# Side-chain swaps in a nanobody against a copper-binding protein

The target was a copper-binding protein from Burkholderiales, possibly one domain of it: MTNGVVQAVDASEGVVTLKHGEIVNMQMPAMTMPFSVADKKALGAVKTGDNVRFRVEMVKNPPTVTRIEPAR

The starting binder was a 125-residue nanobody (VHH): QVQLQESGGGLVQPGGSLRLSCAASGLTEDFLAIGWFRQAPGKEREFVAMIYWDIGIADYADSVKGRFTISRDNGKNTVYLQMDSLKPEDTAVYYCAAIDPTRYRFRRPEAYDSWGQGTQVTVSS

Structure prediction before any mutation:
């Protein structure tokens, strides 16, 4: 799981933009980018500015968030 | 603002190959990805391929999958489009464009903010 900050949410398109730290298992550097979300319902629990933890897979474009949850 | 310059266009026979280059200069940290589009006379700009600037993920239009390869030189601010098995239908002006981090509709030309001047590719006997 990776930590990030929600920059934007498009619940109708199922896309979240995250500013995140390095995703080591994906060899992705710290950056801000959009992600597709596998379960659009999970976007109902997050809003711009939230700290989140998430898991991503490189199965489509934008890459897919398979799990996302608020971080404490 | 990023500035983009295409090069490498020309005349080639069907079945031939060309490599297009897109050199980026200026504020390169303001964009997420580079895309290639093309426009034939009388038609709208059509998505060809895109690549994320900082990671190696690429996407292609169905019409060019298996024939075109997009890549980035890690040591240069340059994106390449290798075009193989060229067909007359590939004849067009080819444009590269940059998309900023807030956009995600990578196949739509409206999502791209900075555009190059274009380079002509002509595939003809």
């Amino acid at each position: 799981m990776t930590n990030g900050v929600v920059q934007a949410v498009d619940a109708s398109e199922g896309v979240v933009t995250l500013k995140h730290g390095e995703i080591v298992n994906m060899q992705m550097p710290a950056m801000t980018m959009p992600f597709s979300v596998a379960d659009k319902k999970a976007l109902g629990a997050v809003k711009t500015g939230d700290n989140v933890r998430f898991r991503v897979e490189m199965v489509k474009n934008p890459p897919t968030v398979t799990r996302i949850e608020p971080a404490r | 603002q990023v500035q983009l310059q295409e090069s490498g266009g020309g005349l080639v026979q069907p079945g031939g190959s060309l490599r297009l280059s897109c050199a980026a200069s200026g504020l390169t940290e303001d964009f997420l990805a580079i895309g290639w589009f093309r426009q034939a006379p009388g038609k709208e700009r059509e998505f060809v391929a895109m690549i994320y600037w900082d990671i190696g993920i690429a996407d292609y239009a169905d019409s060019v999958k298996g024939r075109f390869t997009i890549s980035r030189d890690n040591g240069k601010n340059t994106v390449y489009l290798q075009m193989d098995s060229l067909k007359p239908e590939d004849t067009a002006v080819y444009y590269c464009a940059a998309i900023d981090p807030t956009r995600y509709r990578f196949r739509r030309p409206e999502a791209y903010d900075s555009w190059g001047q274009g380079t002509q590719v002509t595939v003809s006997s």

The target site combined strand residues (D10, V15, T17 and M31 to P34), loop residues (E13, Q27 to P29, M58 and N61 to P63) and the helical M26. It was rich in methionine and proline, with an acidic edge at D10 and E13. The nanobody met it through L32 in CDR1; Y52, I55, I57 and D59 in CDR2; and Y104, R105 and F106 in CDR3. Numbering runs sequentially along each chain, without an antibody scheme.

All structures and outcomes were computed from a model of the interface, and none was measured. In each round a script swapped binder residues in the parent, the best design up to that point.

## 1. R103→S and Y104→F

The CDR3 swaps R103→S and Y104→F were predicted to be harmful. R103 had only grazed target P34, whereas Y104 had hydrogen-bonded to target D10 and packed against D10, E13, V15 and P34. Phenylalanine lacks the hydroxyl for that bond, but the variant could not be placed reliably, leaving the cause open.

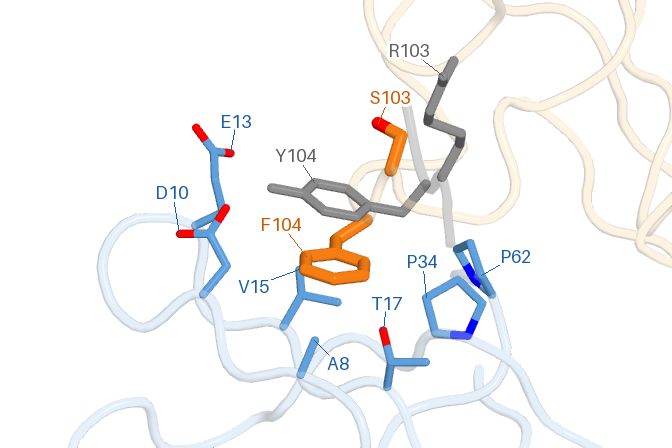
Y104→F and R103→S near target D10, E13, V15 and P34, with old side chains gray, new ones orange and target residues blue. These views use one predicted model apiece and draw its polar contacts as dashes; the text counts only contacts that most of the models share.

## 2. Y104→F and F106→L

With Y104→F and F106→L, computed binding went down. The ring of F106 had rested on target N61 and P62, and leucine offers a smaller, non-aromatic surface. Both CDR3 contacts were thus altered together, and no trustworthy pose emerged to separate their effects.

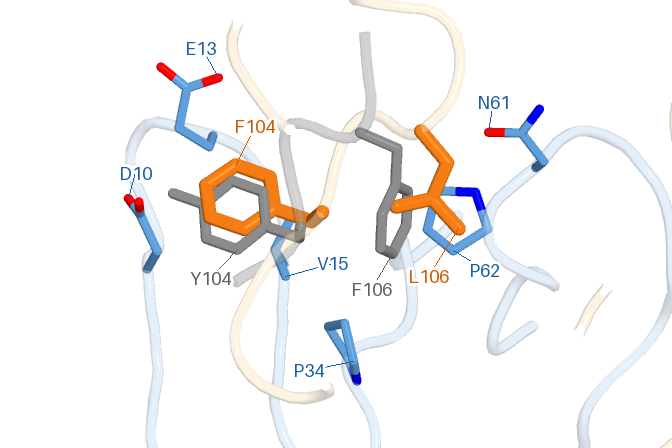
Y104→F and F106→L beside target D10, E13, V15, P34, N61 and P62.

## 3. L32→I, D54→N, P101→F and Y104→M

The variant carrying L32→I, D54→N, P101→F and Y104→M underperformed in silico. L32 had packed on target P34, while D54 in CDR2 and P101 in CDR3 had only brushed the target. Methionine removed both ring and hydroxyl at 104, a possible cost, though the new contacts were unresolved.

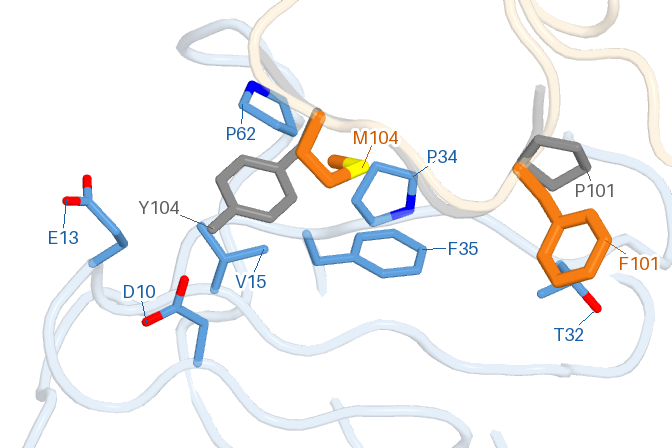
Y104→M and P101→F, overlaid on the parent's pose, near target D10, V15, T32 and P34.

## 4. L32→D and D54→L

L32→D with D54→L was predicted to be deleterious. A carboxylate is a poor substitute for leucine against the nonpolar ring of target P34, and D54 had made only a faint contact with target P29. This suggested position 32 as the problem, but there was no dependable structure to confirm it.

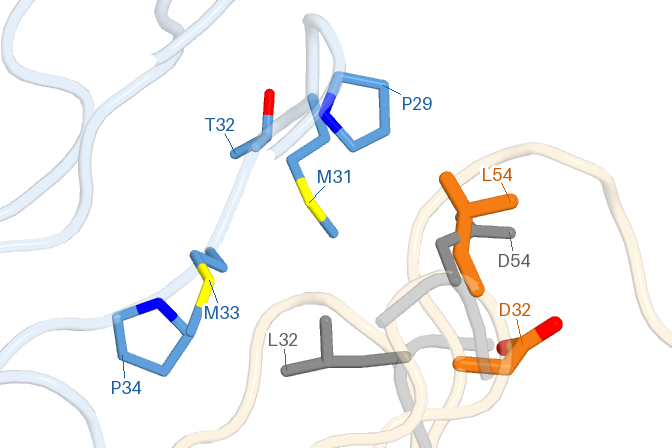
L32→D and D54→L with target P29 and M31 to P34.

## 5. L32→Y, D54→K, D59→L and R103→I

Combining L32→Y, D54→K, D59→L and R103→I gave a design expected to be a weaker binder. It enlarged the residue facing target P34, changed three charges and put a hydrocarbon where D59 had met the polar target N61. Its placement was too uncertain to blame any one swap.

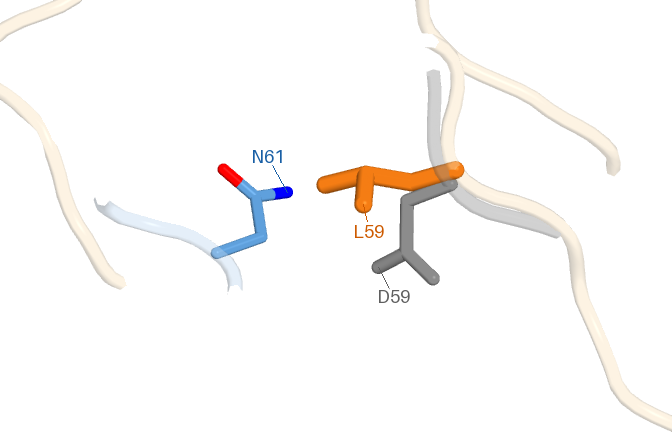
D59→L, overlaid on the parent's pose, beside target N61.

## 6. G56→P, I57→Y and P101→T

G56→P, I57→Y and P101→T raised computed binding sharply, and all three were carried forward. In CDR2, P56 packed on target Q27, where glycine had held no steady contact. Y57 kept the isoleucine's contact with target M58 and also reached N61. In CDR3, T101 settled against target T32, which proline had only skimmed.

The unchanged D54 and I55 also gained packing, on target M31 and M33 respectively. Proline restricts the backbone and may have helped seat CDR2, although the credit belonged to the set.

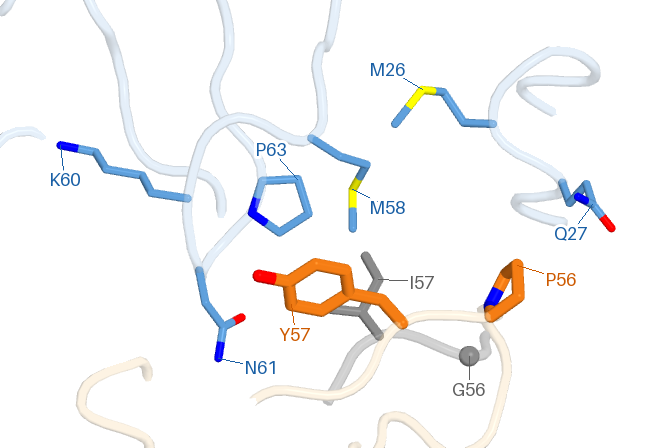
I57→Y and G56→P near target Q27, M58 and N61.

## 7. D30→S, P56→S, Y104→P and Y112→M

D30→S, P56→S, Y104→P and Y112→M together were predicted to be very harmful. Neither D30 in CDR1 nor Y112 in CDR3 had engaged the target steadily. Removing the proline on target Q27 and replacing the ring on target V15 and P34 were likelier causes, but the model found no convincing arrangement.

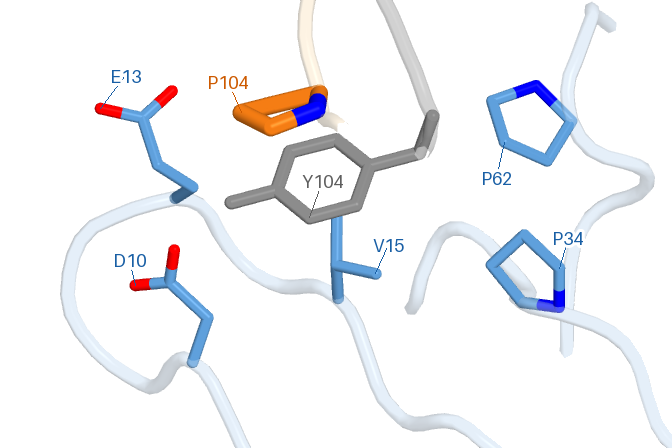
Y104→P, overlaid on the parent's pose, near target D10, E13, V15 and P34.

## 8. I55→M, Y104→L and F106→S

The design with I55→M, Y104→L and F106→S underperformed badly in silico. I55 had packed on target M28 and M33, and methionine preserved its nonpolar character. The other swaps stripped both contacting rings from CDR3, plausibly the greater loss, although the complex could not be modelled with confidence.

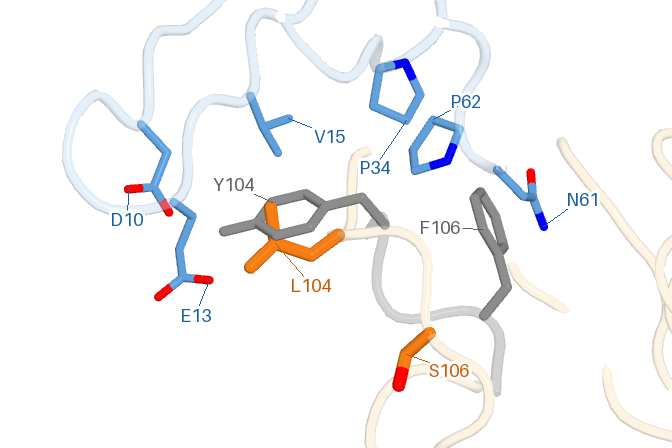
Y104→L and F106→S, overlaid on the parent's pose, near target V15, P34, N61 and P62.

## 9. I55→W and T101→V

I55→W with T101→V was predicted to be beneficial, and this variant became the parent. Where isoleucine had touched target M28 and M33, tryptophan spread across M26, M28, P29, M58 and P63 and hydrogen-bonded to the backbone of M26. An indole suits such a surface, since flexible methionines and flat prolines pack well against its face while its NH can donate a bond.

V101 still packed on target T32, and P56 lost its contact with target Q27. The contacts therefore pointed to W55 as the main contributor, though it was not tested alone.

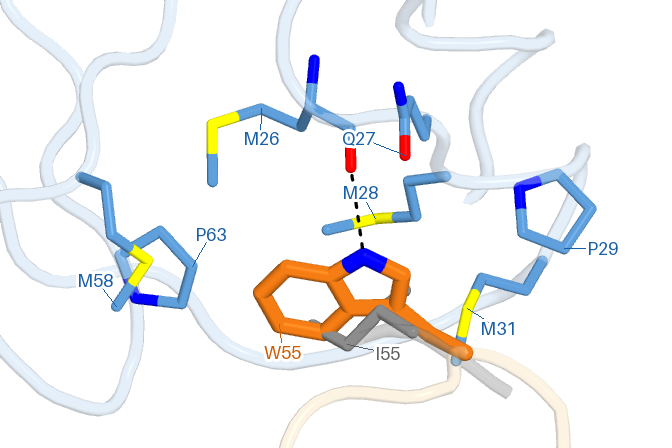
I55→W among target M26, M28, P29, M58 and P63.

## 10. W55→I, V101→T, F106→L and E110→S

After W55→I, V101→T, F106→L and E110→S, computed binding fell steeply. I55 retreated to target M28 and M33, giving up the backbone bond and the broad packing, and T101 only grazed target T32. L106 retained target N61 and P62, while position 110 in CDR3 still made no steady contact. The tryptophan was the most evident loss.

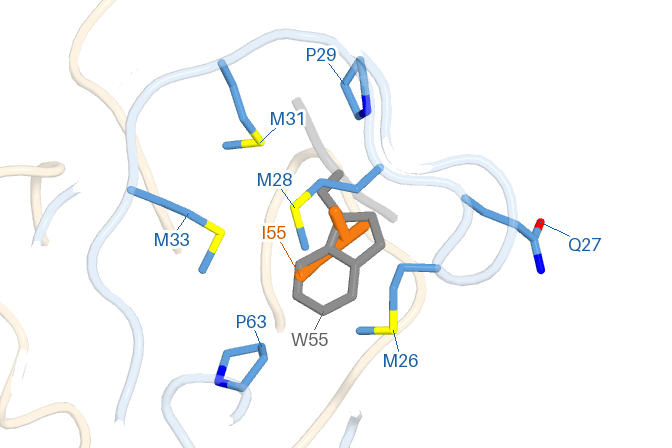
W55→I with target M26, M28, P29, M33 and P63.

## 11. Y52→H, D59→Y and Y104→R

Y52→H, D59→Y and Y104→R yielded a design expected to bind much more weakly. Y52 had packed on target M33 and N61 and hydrogen-bonded to N61, a span that the shorter histidine might not cover. D59 had by then become marginal. Arginine could in principle complement target D10 and E13, but no reliable pose supported that pairing.

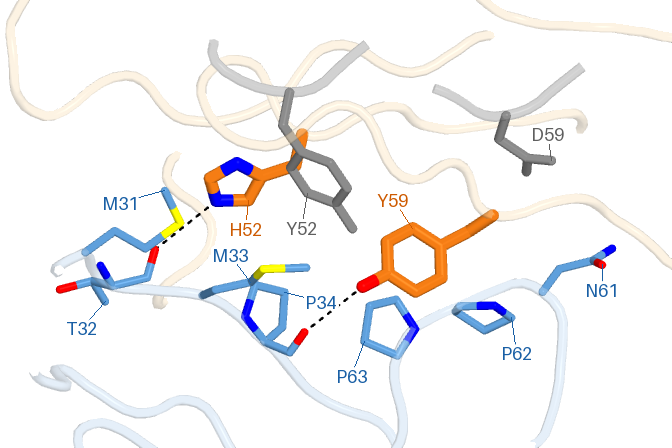
Y52→H and D59→Y near target M33, N61 and P62.

## 12. Y104→F and F106→L

On this parent, Y104→F with F106→L was predicted to be neutral, and the swaps were not kept. F104 lost the bond to target D10 but still packed on E13, V15 and P34. L106 held target P62 and released N61. Meanwhile L32 gained packing on target M33, and D59 a hydrogen bond to target N61.

The same pair had underperformed in round 2. The remodelled CDR2 may have made the interface less dependent on these CDR3 details.

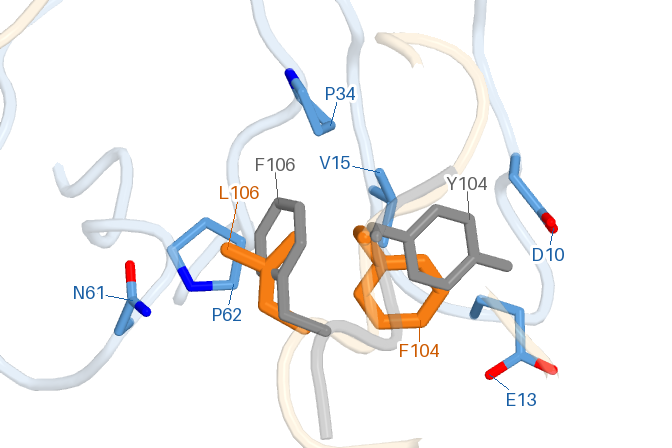
Y104→F and F106→L beside target D10, E13, V15, P34, N61 and P62.

## 13. L32→I and V101→A

L32→I with V101→A was predicted to be strongly deleterious. Isoleucine, branched closer to the backbone, only brushed target T32 and P34, whereas leucine had packed on P34. A101 still met target T32, with less bulk. Packing may have loosened on this strand, but such modest changes did not fully explain the size of the drop.

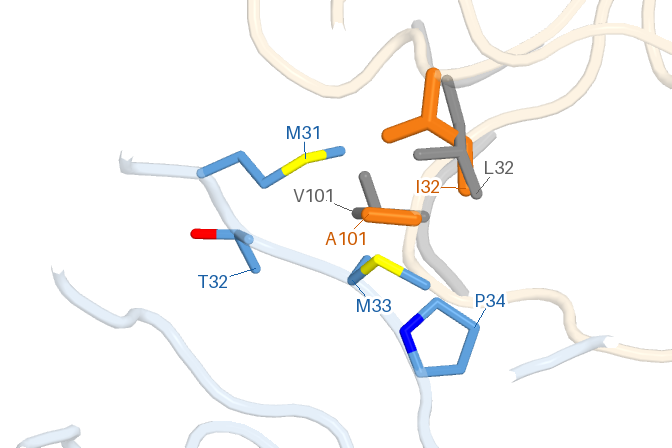
L32→I and V101→A against target M31 to P34.

## 14. Y52→K, Y104→F and F106→L

The combination of Y52→K, Y104→F and F106→L underperformed by a wide margin in silico. It differed from the neutral variant of round 12 only at position 52, which singled out the lysine in this background. No credible pose was obtained, but a flexible, charged chain presumably could not replace the ring on target M33 and its bond to N61.

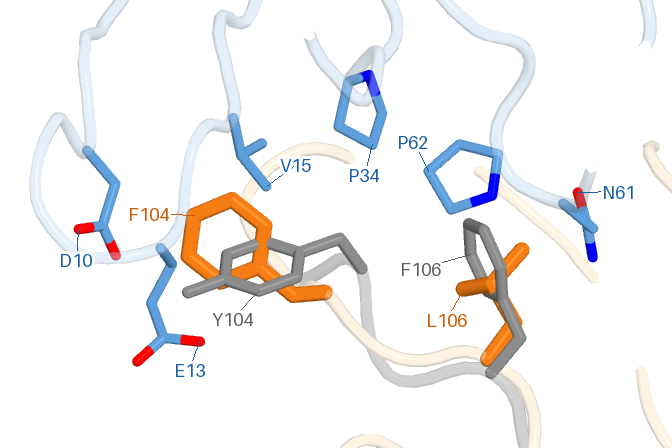
Y104→F and F106→L, overlaid on the parent's pose, near target V15, P34, N61 and P62.

## 15. D59→S, V101→I and R105→Y

D59→S, V101→I and R105→Y lowered computed binding. Y105 replaced the salt bridge to target E13 with a hydrogen bond, S59 lost touch with the target, and I101 stayed on target T32.

Elsewhere Y52 lost its hold on target N61, and Y104 its bond to target D10. New contacts, of Y57 with target N61, L32 with target M33 and Y104 with target F35, apparently did not compensate.

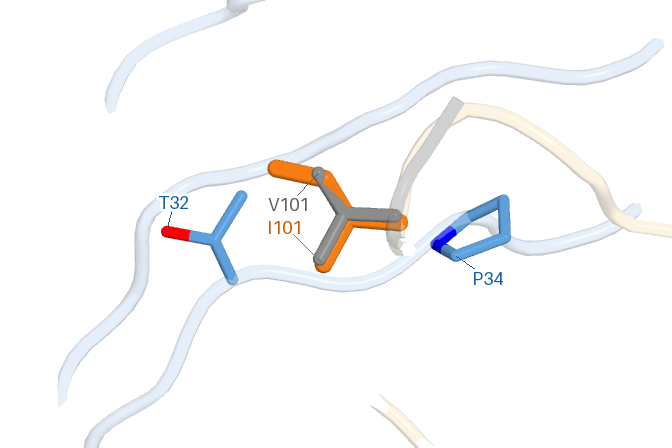
V101→I beside target T32 and P34.

## 16. L32→Y, D54→E, Y57→L and Y104→F

L32→Y, D54→E, Y57→L and Y104→F were predicted to be highly harmful as a group. Y32 left target P34, E54 loosened from target M31, and L57 kept target M58 but no longer reached N61. F104 shifted from target D10 and E13 toward F35 and P62, retaining V15 and P34. Since F104 had been tolerated in round 12, the CDR1 and CDR2 losses were the likelier explanation.

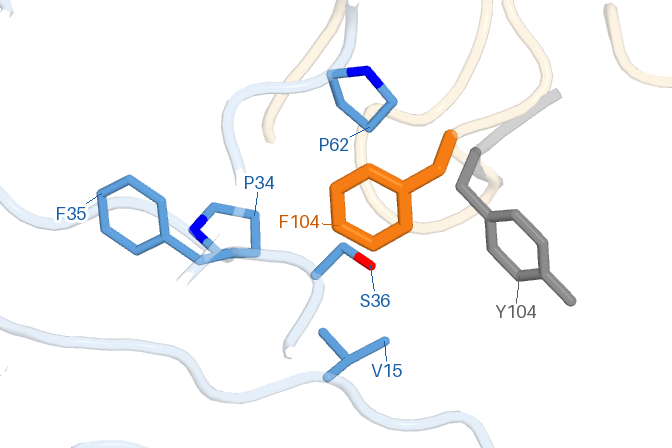
Y104→F, with the parent overlaid on the new pose, near target V15, P34, F35 and P62.

## 17. D54→Y, V101→Y, Y104→F and D113→S

With D54→Y, V101→Y, Y104→F and D113→S, the design outperformed the parent in silico and replaced it. Y54 gave up target M31 and only grazed P29. Y101 packed on target T32, as valine had. F104 kept target E13, V15 and P34 without the D10 bond, and position 113 in CDR3 remained out of steady contact.

These contacts did not explain the gain. Removing two negative charges or adding bulk at 101 might have helped, but neither was isolated.

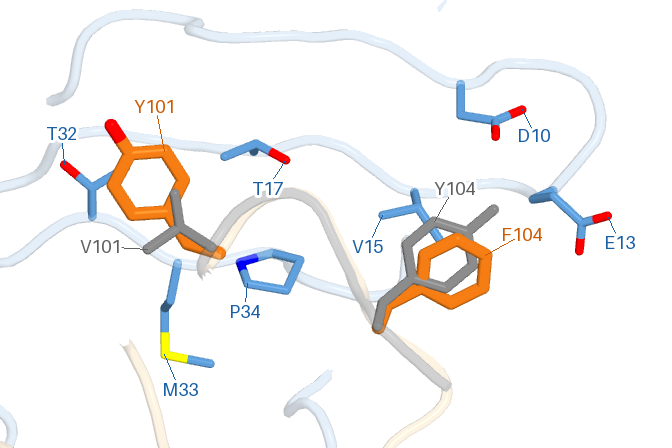
Y104→F and V101→Y near target D10, E13, V15, T32 and P34.

## 18. L32→I, Y54→L, Y57→F and F104→V

The variant with L32→I, Y54→L, Y57→F and F104→V was expected to be a far weaker binder. L54 gained packing on target M31, and F57 preserved target M58 and N61. However, I32 again only skimmed target P34, and the smaller V104 lost target E13 while touching V15, P34 and P62. Thinner coverage around P34 was a plausible cause, echoing round 13.

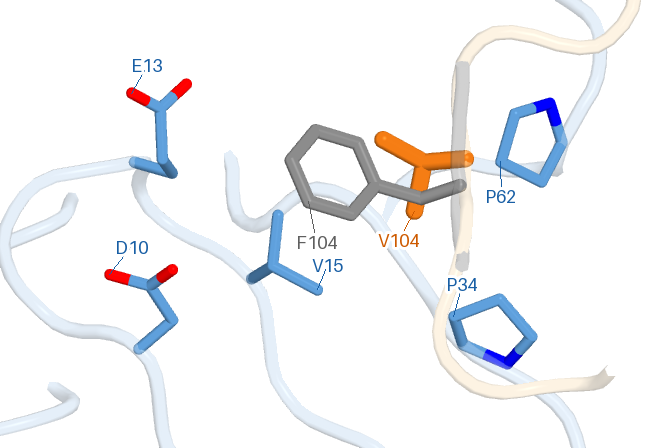
F104→V with target E13, V15, P34 and P62.

## The best design and what the target favored

The design from round 17 was the best overall, with a confidently modelled interface and far stronger predicted binding than the start: QVQLQESGGGLVQPGGSLRLSCAASGLTEDFLAIGWFRQAPGKEREFVAMIYWYWPYADYADSVKGRFTISRDNGKNTVYLQMDSLKPEDTAVYYCAAIDYTRFRFRRPEAYSSWGQGTQVTVSS

It carried D54→Y, I55→W, G56→P, I57→Y, P101→Y, Y104→F and D113→S.

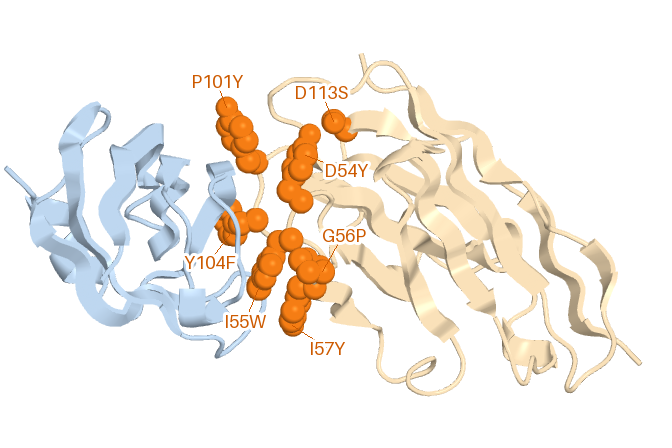
The final complex, with the target pale blue, the binder pale orange and side chains that differ from the start as orange spheres.

The predictions favored an aromatic CDR2 over the target's methionines and prolines. Binder position 55 did best as tryptophan, packing broadly and bonding to the backbone of target M26. Tyrosine at 52 joined target M33 to N61, and a ring at 57 spanned target M58 and N61.

In CDR3, they favored a ring at 104 over target V15 and P34, with its hydroxyl dispensable once CDR2 had been remodelled. Arginine at 105 paired with target E13, and a hydrophobic residue at 106 covered target P62. Side chains of varied size at 101 reached target T32. In CDR1, leucine at 32 suited target P34, and every variant that replaced it underperformed.

The swaps to avoid, according to these predictions, were lysine at 52 and, less certainly because they came in groups, replacing L32, shrinking W55, removing the ring at 57 or 104, and giving up the charge at 105.